# Tuning an antibody Fv against a DUF2007 protein

The target was a DUF2007 domain-containing protein from Bacteroidota, possibly a single domain of a longer chain.

Target sequence: MKDKLVNLVTYRYNHRAEILKDKLEEESIECFVTNASAFGQVIGFRVMVFEKDLEEAMKVYKHIQSLYEDHSTDVLEGPEEEEE

The binder was an antibody Fv with a heavy chain (HC) and a light chain (LC), each numbered sequentially.

Starting design: VH: QVQLLESGGKLVKPGGSLRLSCAASGFTFSDYIMIWIRQAPGKGLEWISYINVNSDTIIYADSLMGRFTISRDNAKNSLYLQMNSLRTEDTAVYYCARQKDTGIPSSREYDYDVHWGQGTLVTVSS VL: DIVMTQSPLSLPVTPGEPASISCRSSQSLLYGYVTSNLEWYLQKPGQSPQLLIYLTKVLYSGVPDRFSGSGSGTDFTLKISRVEAEDAGVYYCMQAYQFPYTFGGGTKVEIK

The site covered target strand residues, including L5 to N7, F32 to S37, R46, M48 and F50, with neighbouring loops and helical residues such as E18, K21 and E51. All structures and binding changes here were computed, not observed. Each variant was built on the baseline, the best design up to that point.

## HC Y110R and LC L55F

HC Y110, in CDR-H3, packed against target L5 and M48, while LC L55, in CDR-L2, lay against target F32 and T34. Judged against the baseline, the pair conferred greatly diminished predicted binding and was dropped.

The complex could no longer be modelled reliably. A charge beside hydrophobic residues or a crowding ring could each have been responsible.

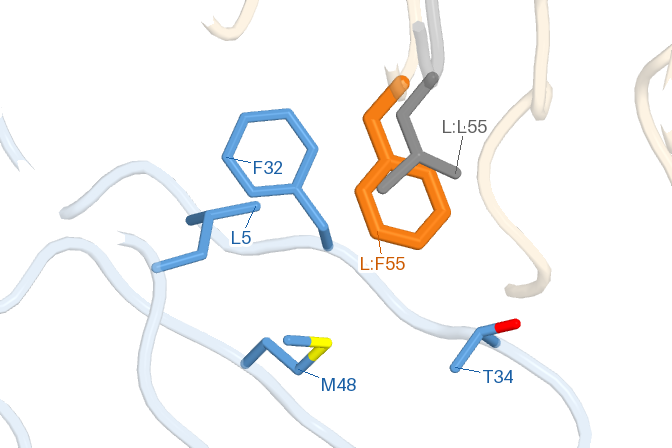
LC L55F is shown near target L5, F32, T34 and M48, with the old side chain gray, the new one orange and target residues blue. Each close-up shows one of several predicted models, with close polar atoms joined by dashes; the discussion ignores those that don't recur across predictions.

## HC E109Y and LC Y31K

HC E109, in CDR-H3, rested on target K4, and LC Y31, in CDR-L1, had no steady contact. Predicted affinity after these substitutions stood above that of the baseline, and both were carried forward.

HC Y109 packed against target K4, V6 and E51 and hydrogen-bonded to E51, while LC K31 made no lasting contact. Tyrosine offers a broad ring and a hydroxyl suited to a carboxylate, making it the likelier contributor, though it was not tested alone.

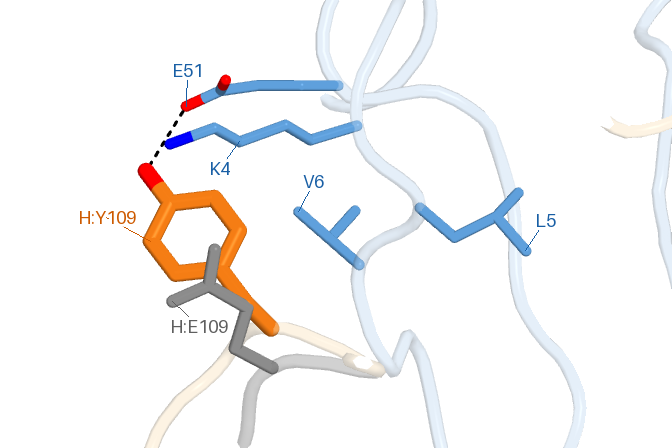
HC E109Y is shown with target K4, L5, V6 and E51.

## HC T102S

HC T102, in CDR-H3, hydrogen-bonded through its backbone to target R46. Introducing serine was predicted to leave binding essentially intact, and the baseline stayed.

Serine only grazed target S37 and lacked the R46 bond, suggesting that neither this bond nor the threonine methyl mattered much.

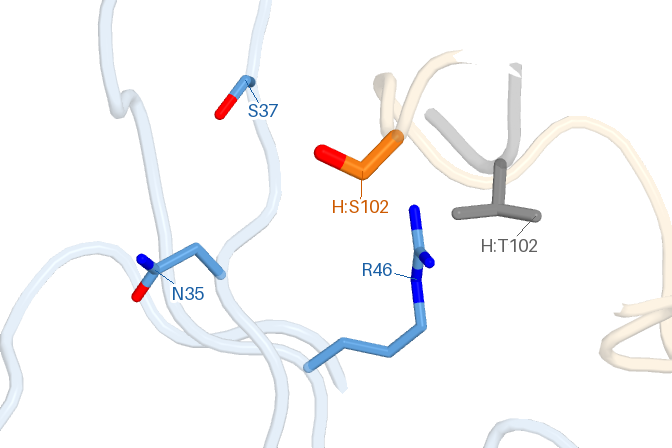
HC T102S is shown with target N35, S37 and R46.

## LC Y54F and LC L55V

LC Y54, a framework residue, brushed target L5, and LC L55 packed against target T34. Together the substitutions conferred diminished predicted binding and were discarded.

LC F54 settled onto target L5, but LC V55 scarcely reached target F32 and T34. Valine may have been too short, although the missing tyrosine hydroxyl could also have counted.

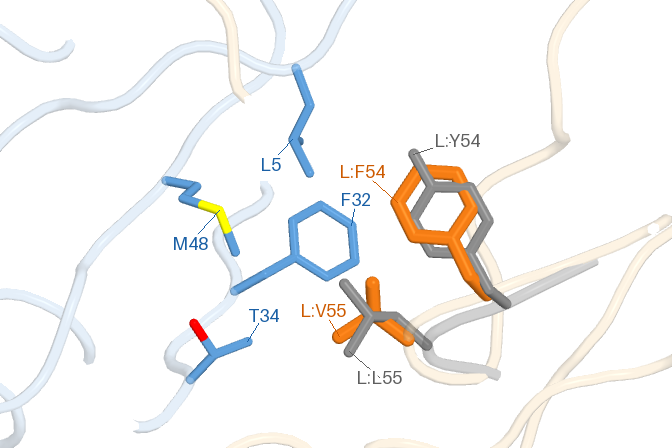
LC L55V and Y54F are shown with target L5, F32, T34 and M48.

## HC T102Q and HC P105Q

HC T102 made its backbone bond to target R46, and HC P105, further along CDR-H3, lightly touched target N7, R46 and E77. Modelled affinity stood about level with the baseline, which was retained.

HC Q102 merely brushed target R46, and HC Q105 target E77. Meanwhile HC I104 gained packing on target A36, and the HC S106 backbone bonded to target E77. The loop seemed to trade one set of contacts for another.

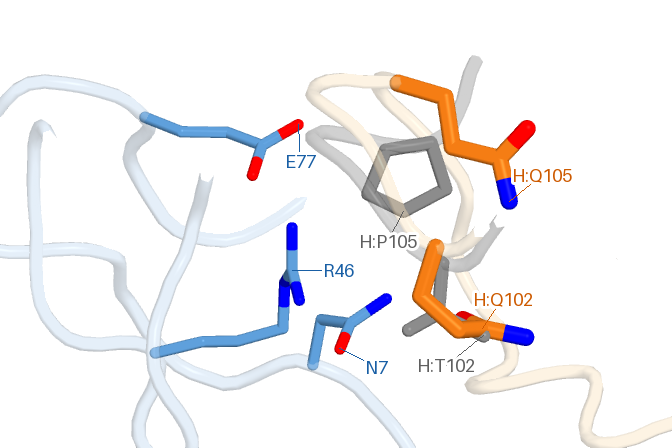
HC P105Q and T102Q are shown with target N7, R46 and E77.

## HC V53P and LC K57F

HC V53, in CDR-H2, had no steady contact. LC K57, in CDR-L2, formed a salt bridge with target E30 and lay against target F32. Introducing the pair lowered predicted binding, so neither was kept.

LC F57 still packed on target F32 but could not pair with E30, and new packing of HC P105 on target E77 apparently did not compensate. The lost charge pair was a plausible cause, though HC P53, still out of contact, might have distorted its loop.

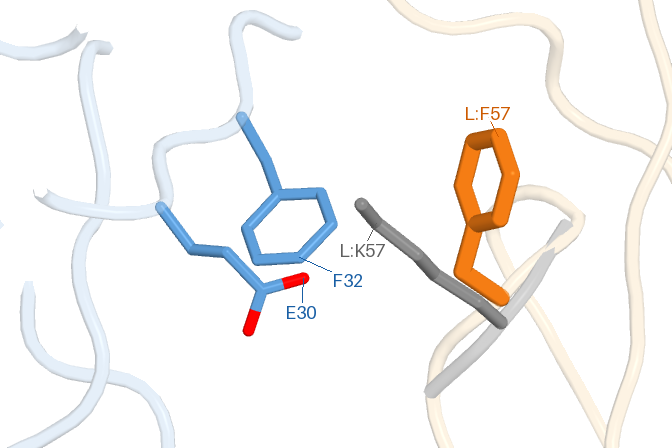
LC K57F is shown with target E30 and F32.

## LC Y33V

LC Y33, in CDR-L1, hydrogen-bonded to target E18 and packed against E18 and K21. Valine conferred improved predicted binding and joined the baseline.

It gave up the hydrogen bond but nestled among target A17, E18, K21 and V33. A compact hydrophobic group probably fitted better between helix and strand, and an exposed hydrogen bond, competing with water, may have been worth little.

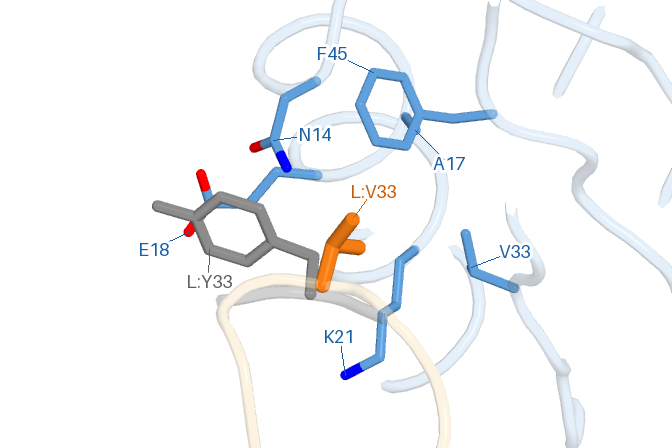
LC Y33V is shown with target N14, A17, E18, K21, V33 and F45.

## LC V34E and LC V58F

LC V34, in CDR-L1, packed on target F45, and LC V58, in CDR-L2, on target L5, F32 and F50. Computed affinity fell below that of the baseline, and the variant was set aside.

LC E34 left target F45 and only skimmed target V33, while LC F58 kept valine's partners. The binder shifted: HC T102 lost its bond to target R46, and HC R108 its bonds to target N7 and E51. HC Y110 picked up target N7, and HC T57 target F39. Either charge or extra bulk against these hydrophobic surfaces may have forced the move.

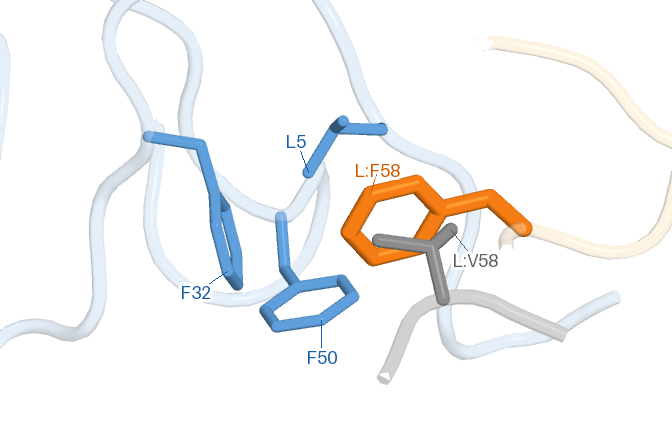
LC V58F is shown with target L5, F32 and F50.

## HC D56S and HC T102N

HC D56, in CDR-H2, had no steady contact, and HC T102 bonded to target R46. Introducing both left predicted binding about the same, so the baseline held.

HC S56 stayed clear of the target and HC N102 preserved the bond, as was reasonable for an interaction made by the backbone.

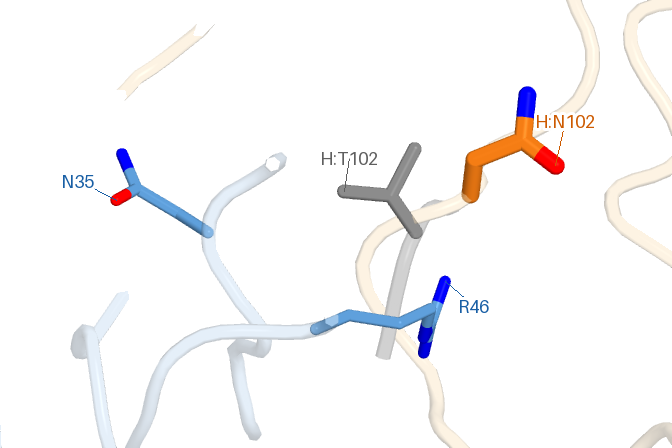
HC T102N is shown with target N35 and R46.

## LC T35P and LC L55F

LC T35, in CDR-L1, packed on target F32 and hydrogen-bonded to the backbone of target V33, including through its own backbone. LC L55 touched target F32 and T34. The pair conferred sharply diminished predicted binding and was rejected.

LC P35 packed on target V33 without those bonds, as proline has neither an amide hydrogen nor a hydroxyl. LC F55 contacted target L5 and M48 instead of leucine's partners. Both changes could have hurt, and their shares remained unresolved.

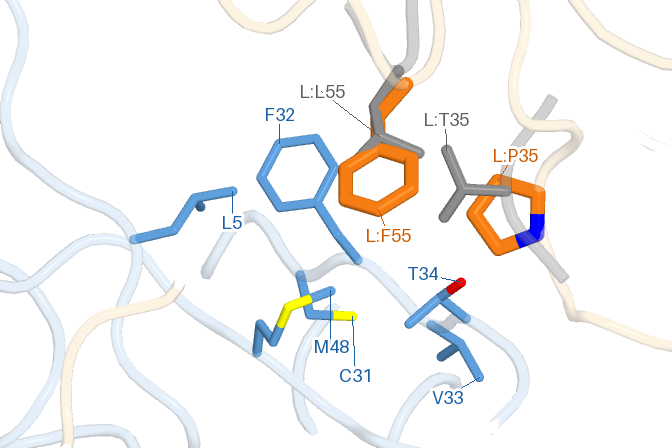
LC L55F and T35P are shown with target L5, C31, F32, V33, T34 and M48.

## HC T57Y

HC T57, in CDR-H2, had no steady target contact. With tyrosine, expected affinity stood level with the baseline, which remained in place.

The ring reached target G40, but this peripheral contact apparently added little.

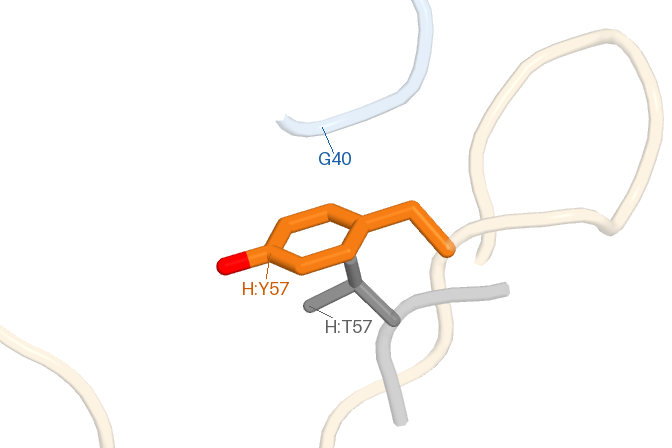
HC T57Y is shown with target G40.

## HC D111Q and LC L55I

HC D111, in CDR-H3, made no steady contact, while LC L55 packed on target F32 and T34. Introducing these substitutions lowered modelled binding, and both were dropped.

HC Q111 remained out of contact, and LC I55 only grazed target F32, T34 and M48. Like valine, isoleucine branches close to the backbone, so leucine's shape may have mattered here, although an indirect effect of HC D111Q was possible.

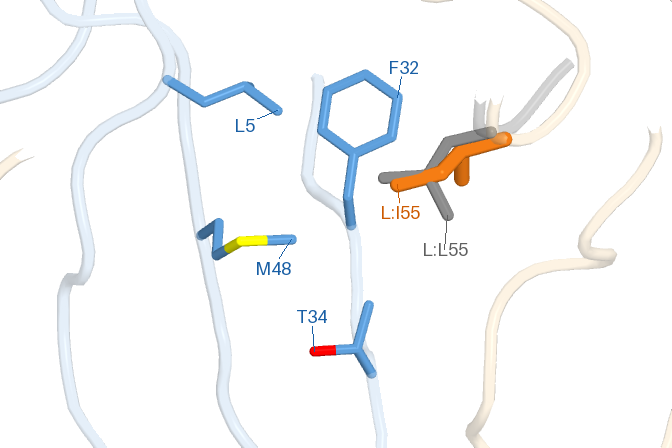
LC L55I is shown with target L5, F32, T34 and M48.

## HC R108A

HC R108, in CDR-H3, made backbone hydrogen bonds to target N7, formed salt bridges with target E51 and E82, and packed on E82. Alanine conferred no appreciable change in predicted binding and was not adopted.

The backbone bonds survived, the salt bridges vanished, and LC L59 gained packing on target K2. The arginine's charge pairs therefore seemed dispensable, perhaps because they were exposed to water.

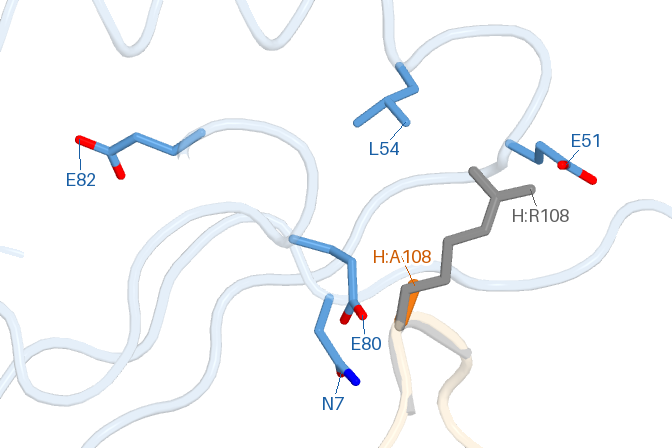
HC R108A is shown with target N7, E51, L54, E80 and E82.

## HC S107N and LC V33I

HC S107, in CDR-H3, bonded through its backbone to target N7, and LC V33 sat among target A17, E18, K21 and V33. Predicted affinity stayed level with the baseline, so neither substitution was retained.

HC N107 only brushed target N7, LC I33 added target N14 to valine's contacts, and HC G103 gained a backbone bond with target S37. Small gains and losses may have cancelled.

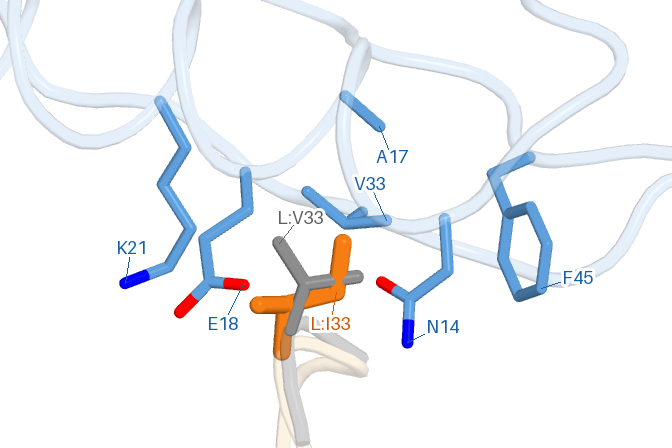
LC V33I is shown with target N14, A17, E18, K21, V33 and F45.

## HC G103S and HC R108Y

In CDR-H3, the HC G103 backbone bonded to target R46, while HC R108 engaged target N7, E51 and E82. Introducing the pair raised predicted binding, and both were kept.

HC S103 packed on target S37 and made a backbone bond with it. HC Y108 kept a backbone bond with target N7, packed against target V6, E51, L54 and E80, and hydrogen-bonded to E51. The ring plausibly supplied packing that neither arginine nor alanine offered, but the serine may have shared the credit.

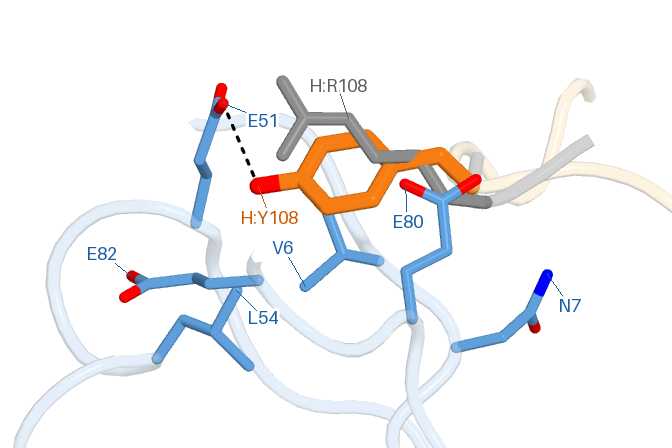
HC R108Y is shown with target V6, N7, E51, L54, E80 and E82.

## The final design and what the target favored

The best design carried HC G103S, R108Y and E109Y with LC Y31K and Y33V. Its predicted binding was far better than that of the starting Fv, with moderate confidence in the modelled interface.

Final design: VH: QVQLLESGGKLVKPGGSLRLSCAASGFTFSDYIMIWIRQAPGKGLEWISYINVNSDTIIYADSLMGRFTISRDNAKNSLYLQMNSLRTEDTAVYYCARQKDTSIPSSYYYDYDVHWGQGTLVTVSS VL: DIVMTQSPLSLPVTPGEPASISCRSSQSLLKGVVTSNLEWYLQKPGQSPQLLIYLTKVLYSGVPDRFSGSGSGTDFTLKISRVEAEDAGVYYCMQAYQFPYTFGGGTKVEIK

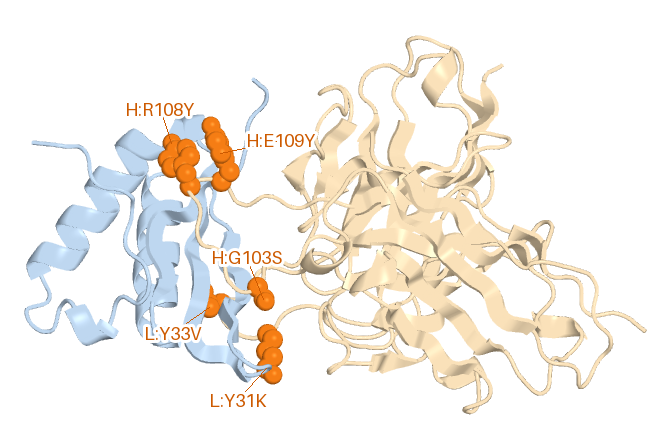
The whole final complex is shown with the target pale blue, the binder pale orange and side chains differing from the start as orange spheres.

The predictions favored tyrosines at HC 108 and 109, covering target V6 and hydrogen-bonding to target E51, and a compact aliphatic residue at LC 33. Backbone bonds tied HC S103, Y108 and Y110 to target S37, N7 and L5, respectively, and LC T35 to target V33. HC 102 tolerated several polar side chains, and the CDR-H2 substitutions brought no evident gain.

The predictions also favored keeping HC Y110 against target L5 and M48, LC V34 on target F45, LC L55 and V58 around target F32, and LC K57 paired with target E30. That evidence came from paired substitutions, so individual blame remained uncertain. With that caveat, the changes to avoid were charges against the hydrophobic patches, proline at LC 35, loss of the positive charge at LC 57, extra bulk at LC 58, and aromatic or beta-branched replacements for LC L55.